The target is a GPP34 family phosphoprotein from Bacillales.

Target sequence: MLKNLSIPQEFVLLALDSETNMLKSIFRMHVGLYTVMACIVELSINGNVTFEDDDTVRISNSASTGEKYLDRLLEIITAEKPKKLKEWVSYFYYFKQKEIYKMVIESLADKGVLEIENTEVLFIVPVKKYLDVANTRNHIVEKIRAELLEHGNVEDHTLALVLFLNIKNMLNDYFSDYEQKTLKQKLEILRKEDIYKKIRTIYTALINLDSGI

Starting minibinder sequence: SENITEDEAIELLKEKIRPALEAGDNGDSEAEFMRLAGAAQRFAKRHEKHFEDNKDLMELHAALEQYLYGDMDPDREIIALILRLMLEILDRMQ

Predicted starting complex, target first:
């Protein structure tokens, strides 16, 4: 049975290394940070948070989301002083991204989408491997094709996911050079969408932090 | 990134690994060891196309990433073990 997954759950699944079944580095590729920021975008789409005119993130519905990692993120946002989106990028750059990221992984395992295997490289180096036991990555890729490559309405969920994938140069793991060119052209057409602008704000804030500005 | 040959990539990666192992053996601070291990990991990632056909080396590189930045708790002895195993494989590739 196919599961409806959140943007951060789909992003983390597509971040698996297909040859090693290990997750890409949470710090070096900012997988952990973008996973947390995808959670904020998910909360916005679902109506739990809103953005004020100055991009301040406000809680508009604090009821339980049904997902522990989203509830935890709401708890963190509530406990801190109100911040603009770019200030949340700075906060999670230094704090708590690993906690949220691990909870997203656990949610996927709890749903039976991932199986976590504790095993060894060369029989002696303990590692964790993550197995996509439901073929969920393929279903996500086909949804992207149906919405962005073939035509039709592009939902905010899918736009956000593809923007995160594009920023992290993950599209080449799943799409041909021709498909990537078409995807990027579609994204350019959609650049005025609010979701696009928010994810560009996240990207710009992160680039500034990496450069030490 | 810089275009280098496979033989150059092997030698340069070994040159990144050896100082990390020496720091570990000499009892240098954990911060210095982790910095040197990180430099080796970053070099291997940047030039991974030269190594991608060696499955064991790629698995060890992914494990190193897990211990430095990822899901495994940092463990100096295991990181040093990973680096030694990578060095042995690199020696055999020549």
């Amino acid at each position: 049975m196919l599961k409806n997954l959140s943007i951060p759950q789909e992003f983390v699944l597509l971040a698996l290394d297909s040859e090693t079944n290990m997750l890409k580095s949470i710090f070096r590729m900012h997988v952990g940070l973008y996973t947390v920021m995808a959670c904020i975008v998910e909360l916005s789409i679902n109506g739990n948070v809103t953005f004020e005119d100055d991009d301040t993130v406000r809680i508009s519905n604090s009821a339980s989301t049904g997902e522990k990692y989203l509830d935890r993120l709401l708890e963190i946002i509530t406990a801190e002083k109100p911040k603009k989106l770019k200030e949340w990028v700075s906060y999670f750059y230094y704090f708590k991204q690993k906690e949220i990221y691990k909870m997203v992984i656990e949610s996927l395992a709890d749903k039976g989408v991932l199986e976590i295997e504790n095993t060894e490289v060369l029989f002696i180096v303990p590692v964790k491997k993550y197995l996509d036991v439901a073929n969920t990555r393929n279903h996500i890729v086909e949804k992207i094709r149906a919405e962005l490559l073939e035509h039709g309405n592009v939902e905010d969920h899918t736009l956000a996911l593809v923007l995160f994938l594009n920023i992290k140069n993950m599209l080449n793991d799943y799409f041909s050079d021709y498909e990537q060119k078409t995807l990027k052209q579609k994204l350019e057409i959609l650049r005025k969408e609010d979701i696009y602008k928010k994810i560009r704000t996240i990207y710009t804030a992160l680039i500034n932090l990496d450069s030490g500005i | 990134s810089e275009n280098i040959t496979e033989d150059e990539a092997i030698e340069l990666l070994k040159e990144k690994i050896r100082p990390a192992l020496e720091a570990g053996d000499n009892g240098d601070s954990e911060a210095e060891f982790m910095r040197l291990a990180g430099a080796a990991q970053r070099f291997a990632k940047r030039h991974e196309k030269h190594f991608e056909d060696n499955k064991d080396l790629m698995e060890l590189h992914a494990a190193l990433e897990q211990y430095l930045y990822g899901d495994m708790d940092p463990d100096r002895e295991i990181i040093a073990l990973i680096l030694r195993l990578m060095l042995e494989i690199l020696d055999r590739m020549q």

Every structure and binding outcome described here was computed, not measured in an experiment.

The first variant carried A63L and L81R, and the predicted verdict was a large loss against the starting design, the initial reference. Binder Ala63, on helix 3, had only grazed the target's Met22, Val121, Val125 and Val127, while Leu81, on helix 4, had rested against target Ile124 and Val125. The variant could not be placed reliably on the target. Leucine may have crowded a small space, or arginine may have put a charge against a greasy surface. Neither mutation was kept.

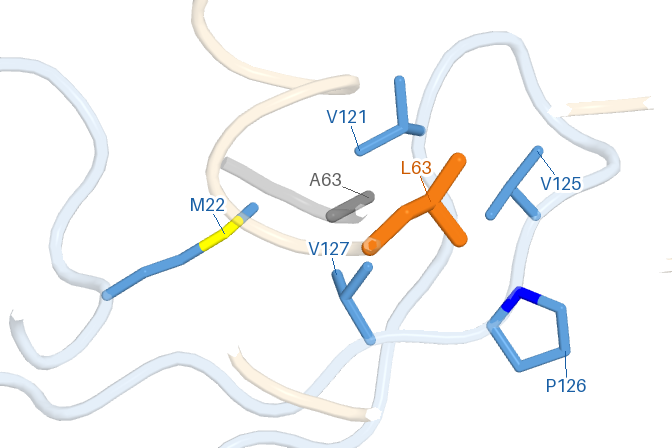
A63L laid onto the earlier design's pose, with the old side chain in gray, the new one in orange, and target Met22, Val121, Val125, Pro126 and Val127 in blue. The close-ups each come from a single predicted structure, whose polar contacts are dashed; a bond that most other predictions lack is treated as absent in the text.

A single change was then made to the binder, G70Q, and predicted binding improved. Gly70, in the loop after helix 3, had barely reached target Ile26 and Lys98. Glutamine lay against target Val31 and formed hydrogen bonds with Gln97 and the backbone of Gly32. Its amide can both donate and accept hydrogen bonds, which probably let the loop use polar groups that glycine could not reach. This variant became the reference.

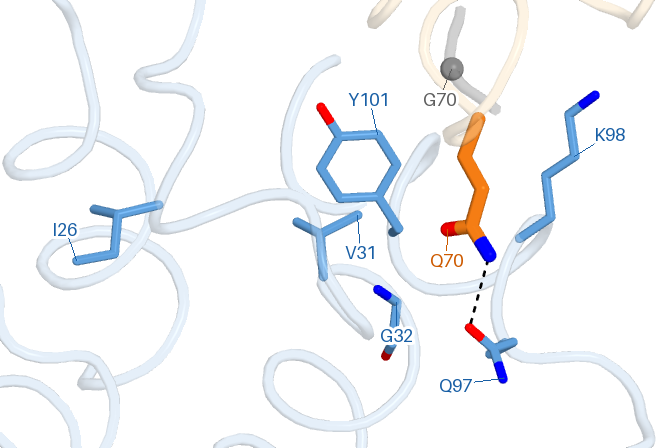
G70Q, with target Ile26, Val31, Gly32, Gln97 and Lys98.

Predicted binding by the E6Q and D71F variant surpassed that of the reference. Binder position 6, on helix 1, had no lasting contact with the target in either form. In the loop, Asp71 had made a salt bridge to target Arg28 and a hydrogen bond to Tyr130. Phenylalanine instead settled among target Leu23, Ile26, Lys98, Tyr101 and Lys102, where nonpolar side chains and the long carbon stems of the lysines offered a plausible home for a ring. Binder Gln70 also gained a hydrogen bond to the backbone of target Leu23. The contacts pointed to D71F, although it was not tested alone, and both mutations were carried forward.

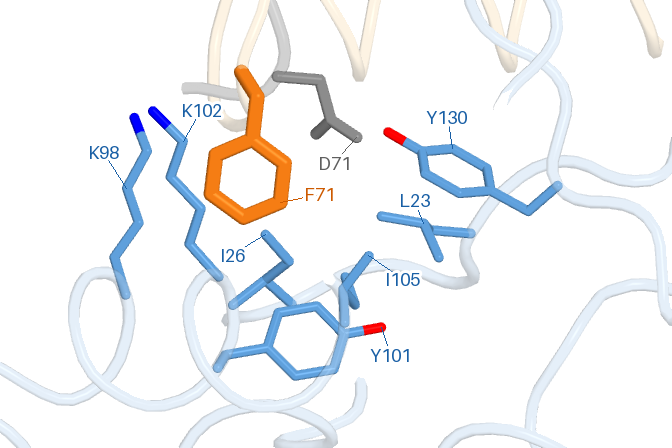
D71F, with the old binder laid onto the new pose, among target Leu23, Ile26, Lys98, Tyr101, Lys102 and Tyr130.

As far as binding the target went, R42Y with K45W was predicted to be beneficial. On binder helix 2, Arg42 had lacked a steady partner and Lys45 had touched target Met29. Both new rings lay against target Arg28, with Trp45 also covering Met29, and binder Gln41 gained a hydrogen bond to Arg28. Aromatic rings pair well with arginine's flat, charged end, and removing two positive charges near it may have helped too. The pair joined the reference.

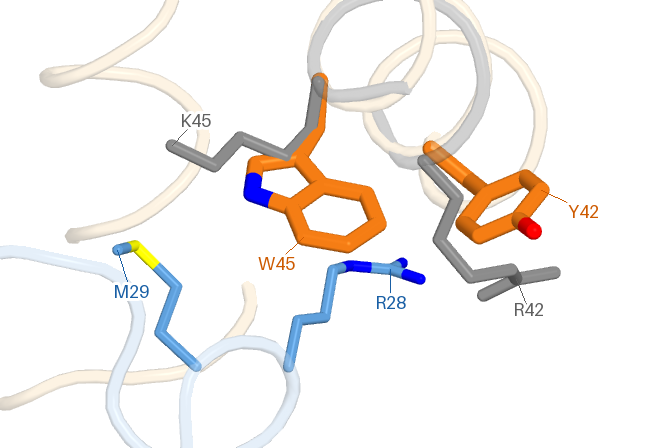
R42Y and K45W beside target Arg28 and Met29.

The variant with W45Q and M72E came out as a probably worse binder in the predictions. Gln45 still touched target Arg28 and formed a hydrogen bond with Ser25, but the tryptophan's contact with Met29 was gone, as were the hydrogen bonds from binder Gln41 and Tyr69 to Arg28. In the loop, Met72 had leaned on target Lys128, whereas Glu72 only brushed Lys98. Losing the broad ring may have loosened the cluster around Arg28, though this variant could not separate the two mutations. The reference stood.

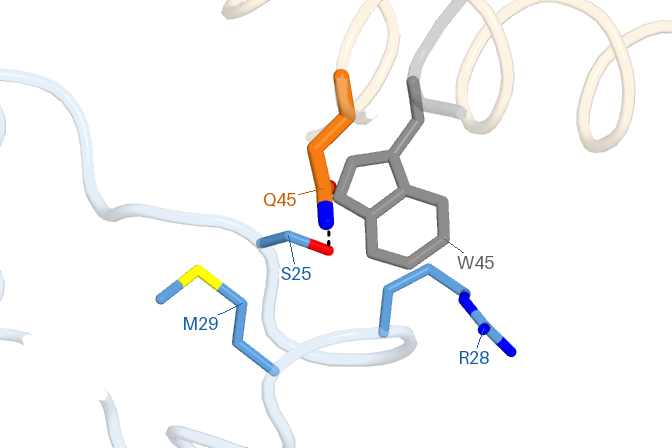
W45Q, with target Ser25, Arg28 and Met29.

S29P and D75N were evaluated together, and the computed verdict was neutral. Both positions lay in binder loops, and neither engaged the target steadily before or after. Binder Ile78 picked up a contact with target Pro126, to no evident effect. Restricting a backbone with proline and removing a charge seemed to matter little away from the interface, and the mutations were set aside.

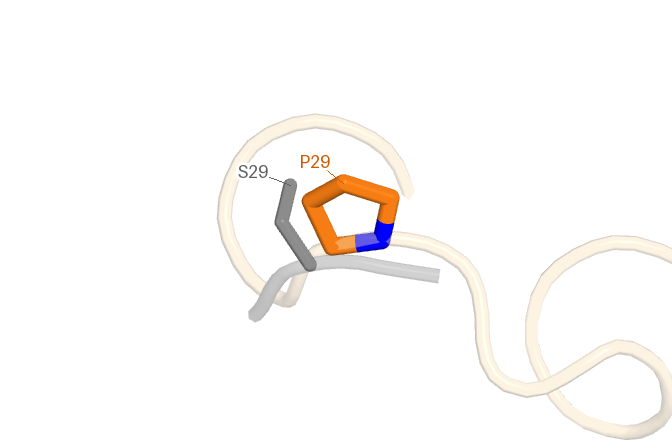
S29P, with no target residue near enough to draw.

The binder was next given E65Q and M72E, with essentially no change in predicted binding. On helix 3, Gln65 stayed against target Ser25 but lacked the hydrogen bond that glutamate had made. Glu72 rested on target Lys98 where methionine had rested on Lys128, and binder Phe71 took up contact with Lys128. Binder Tyr69 and Gln70 lost hydrogen bonds as well, so the contacts did not fully explain the even result. Neither mutation was kept, but tolerance of M72E here suggested that W45Q had been the costlier half of the earlier pair.

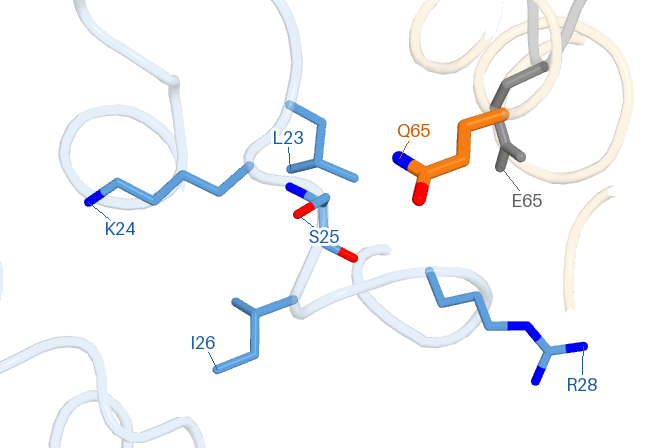
E65Q, with target Lys24, Ser25, Ile26 and Arg28.

Modelled binding by the A39S variant resembled that of the reference. Binder position 39 sat on helix 2, but neither alanine nor serine made a stable contact with the target. The added hydroxyl apparently had nothing to offer across the interface, and the reference kept its alanine.

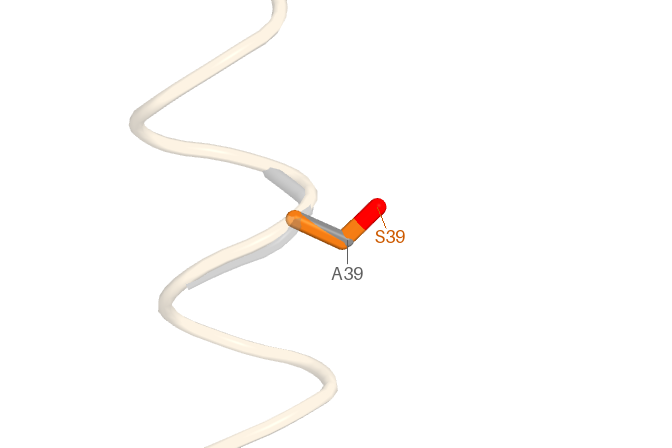
A39S, with no target residue close enough to show.

For binding the target, Y67F with F71L was predicted to be strongly detrimental. Binder Tyr67, on helix 3, had lain against target Pro126 and formed a hydrogen bond with its backbone. Phenylalanine preserved the packing but had no hydroxyl for that bond. Leu71 touched target Tyr101, Lys102 and Tyr130, giving up the ring's hold on Leu23, Ile26 and Lys98. Two conservative-looking mutations had each removed something specific, and either could have contributed. Both were discarded.

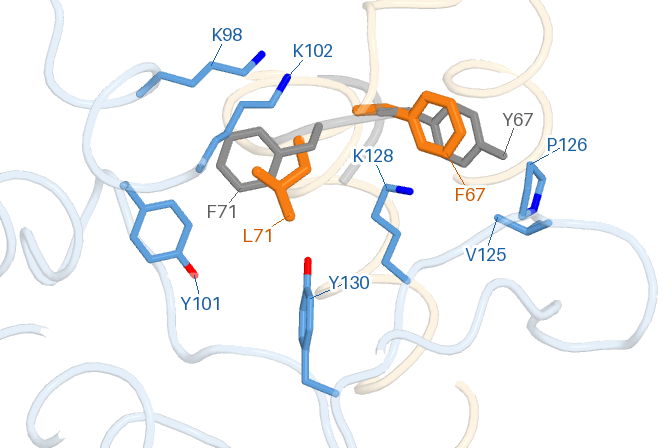
Y67F and F71L, with target Lys98, Tyr101, Lys102, Pro126 and Tyr130.

The predictions marked Y67W with F71I as probably a much worse binder. Trp67 retained both the packing and the backbone hydrogen bond at target Pro126. Ile71, however, sat against target Lys102, Ile105 and Lys128, no longer engaging Leu23 or Ile26. Binder Trp45 also lost target Met29, and binder Gln66 lost Met22. A short, branched side chain may have fitted the phenylalanine's site poorly, although the bulk of Trp67 could also have disturbed the interface. The reference was unchanged.

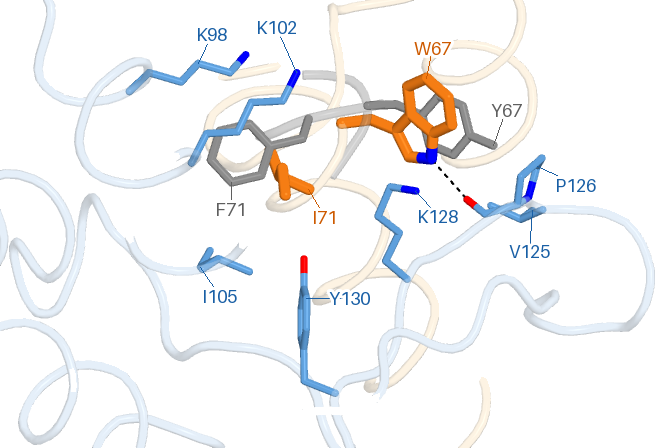
Y67W and F71I, with target Lys102, Ile105, Pro126 and Lys128.

Y42F and Y67M were assessed next, and the predicted verdict was a loss. Binder Phe42 lay on target Arg28 as tyrosine had. Met67 made only glancing contact with target Pro126 and no hydrogen bond, and binder Gln66 again slipped off target Met22. This suggested that position 67 benefited from a ring carrying a hydrogen bond donor, though Y42F could not be cleared of a role. Neither mutation went forward.

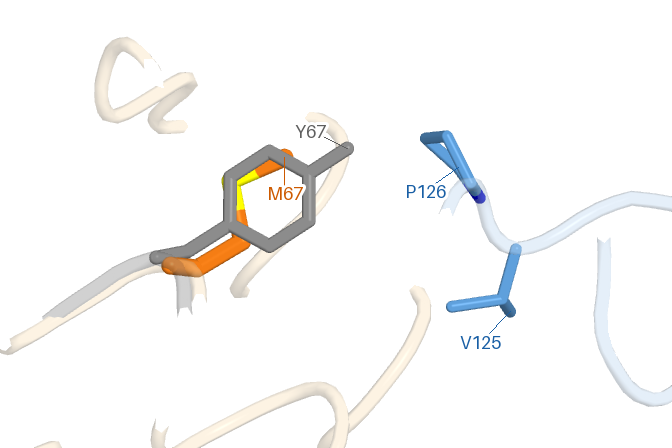
Y67M beside target Val125 and Pro126.

Two changes were made to binder helix 3, Q66R and Y69H, and predicted binding declined sharply. Gln66 had fitted against target Met22, Val127 and Lys128, with a hydrogen bond to the Lys128 backbone. Tyr69 had touched target Phe27, bonded to Arg28 and, through its own backbone, bonded to Lys98. No trustworthy arrangement emerged for the variant, so its contacts were unknown. Arginine may have been unwelcome beside a target lysine, and histidine may have been too short to stand in for tyrosine. The pair was dropped.

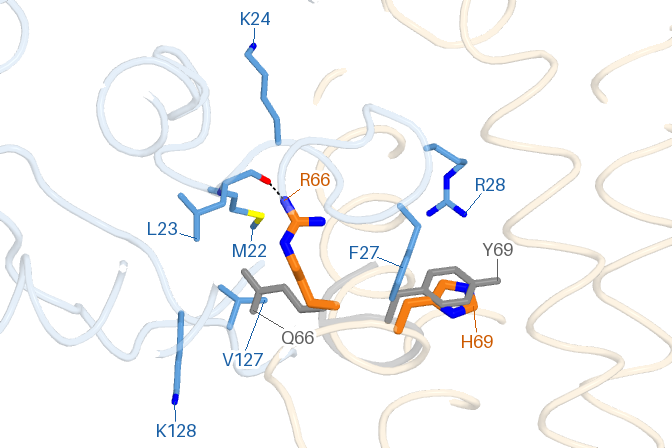
Q66R and Y69H, with target Met22, Phe27, Arg28, Val127 and Lys128.

Computed binding by the E65I and F71I variant trailed that of the reference by a wide margin. Binder Ile65 still touched target Ser25 but could not make glutamate's hydrogen bond. Ile71 merely skimmed target Leu23, Ile26, Lys102, Lys128 and Tyr130, and its binder neighbours Tyr69 and Gln70 lost their bonds to target Lys98 and Leu23, respectively. Since losing the Ser25 bond had been tolerated with Gln65, suspicion fell more on F71I, without isolating it. The reference stayed in place.

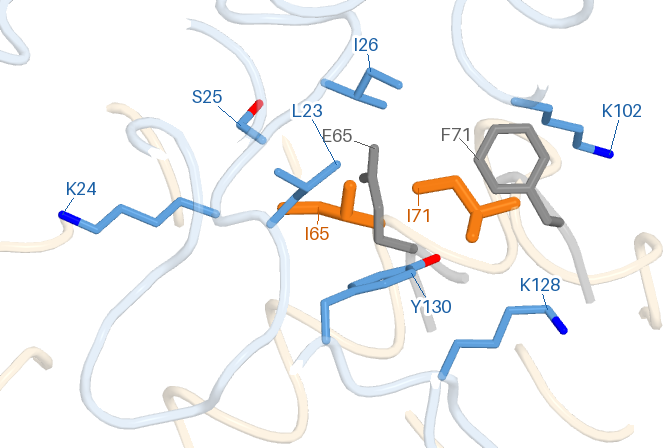
E65I and F71I, with target Leu23, Ser25, Ile26, Lys102, Lys128 and Tyr130.

Where binding was concerned, Q66V with Q70Y was predicted to be highly detrimental. Binder Val66 kept none of glutamine's steady contacts. In the reference, Gln70 had touched target Leu23 and Ile26 and bonded to the backbones of Leu23 and Lys24. Tyr70 retained Ile26 but lost those bonds, and its own backbone bond moved from target Lys98 to Lys102. Binder Phe71 also came away from target Ile26, Lys98 and Lys102. The two glutamines had probably helped to seat this stretch of the binder by gripping the target's backbone, and both were retained.

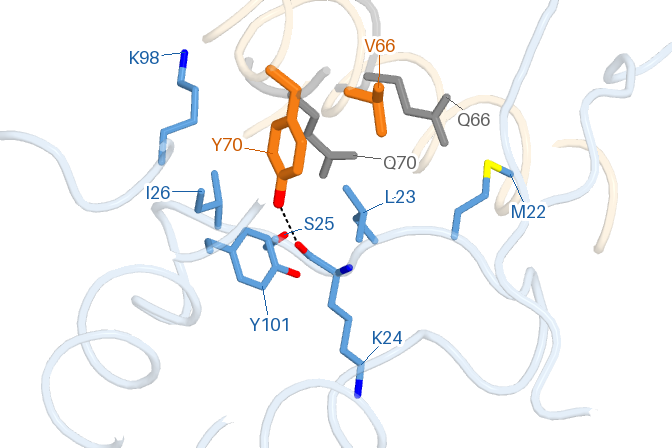
Q66V and Q70Y, with target Met22, Leu23, Lys24, Ile26 and Lys98.

The predictions labelled E59D with F71M as probably a neutral change. On binder helix 3, the shorter Asp59 kept target Val121 but lost Thr20 and the salt bridge to Lys129. Met71 offered only a backbone hydrogen bond to target Lys98 in place of the ring's packing. The binder shifted on the target, so that its Gln41, Tyr42 and Trp45 lost their contacts with Arg28 while its Glu65 formed a salt bridge there. The new arrangement may have offset the losses, which made this weak evidence that methionine could do phenylalanine's job. The mutations were not adopted.

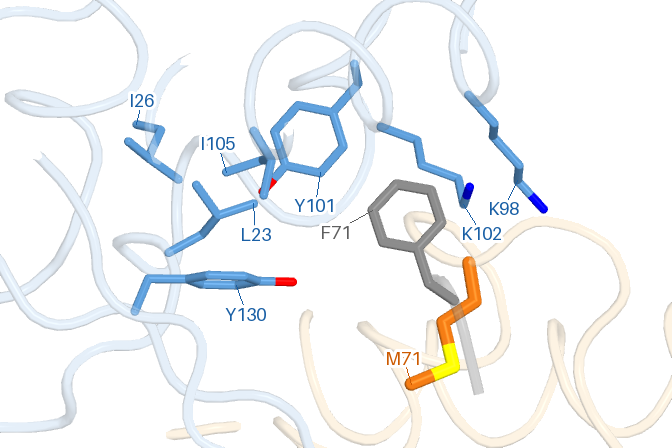
F71M, with target Leu23, Ile26, Lys98, Tyr101 and Lys102.

E59M and L60R were evaluated as a pair, and the predicted verdict was a large loss. Binder Glu59 had paired with target Lys129 and touched Thr20 and Val121, while Leu60 beside it had nestled against target Val121 and Leu122. The variant had no dependable bound structure. Methionine could not form the salt bridge, but that bridge had also been missing in the neutral Asp59 variant, so a charged arginine facing a hydrophobic patch was perhaps the greater problem. Neither mutation was kept.

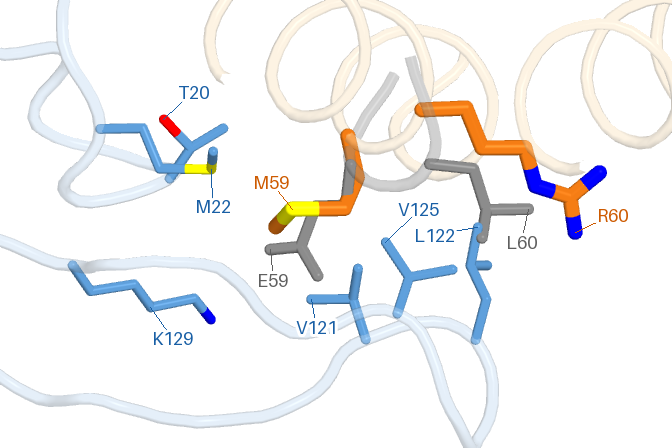
E59M and L60R, with target Thr20, Val121, Leu122 and Lys129.

The best design overall combined E6Q, R42Y, K45W, G70Q and D71F. It was predicted to bind far better than the starting design, and its interface was modelled with confidence.

Final sequence: SENITQDEAIELLKEKIRPALEAGDNGDSEAEFMRLAGAAQYFAWRHEKHFEDNKDLMELHAALEQYLYQFMDPDREIIALILRLMLEILDRMQ

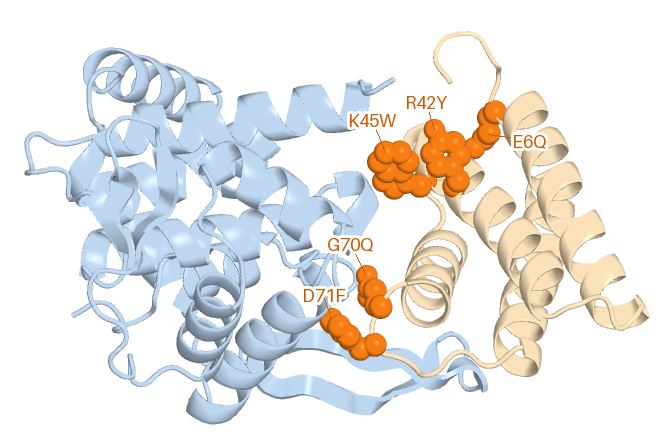
The whole final complex, with the target in pale blue, the binder in pale orange and the side chains that differ from the start as orange spheres.

The predictions favored a binder whose helix 3 and following loop combined close packing with hydrogen bonds to the target's backbone. That meant glutamine at 66 for target Lys128, tyrosine at 67 for Pro126, and glutamine at 70 for Leu23 and Lys24. Phenylalanine at 71 suited the site lined by target Leu23, Ile26, Lys98, Tyr101 and Lys102. Around target Arg28 and Met29, the preference was for aromatic rings at binder positions 42 and 45, supported by hydrogen bonds from Gln41 and Tyr69. Nonpolar binder residues at 60, 81, 82 and 85 covered the target's Val121, Leu122, Ile124 and Val125.

The changes to avoid were all inferred from paired mutations. Predicted binding fell in variants that put arginine at binder position 60 or 81, placed leucine or isoleucine at 71, or replaced Trp45, Gln66, Tyr67, Tyr69 or Gln70. Glutamine at 65 with glutamate at 72 was tolerated, and the mutations tried at 29, 39 and 75, which had no steady target contact, made little predicted difference.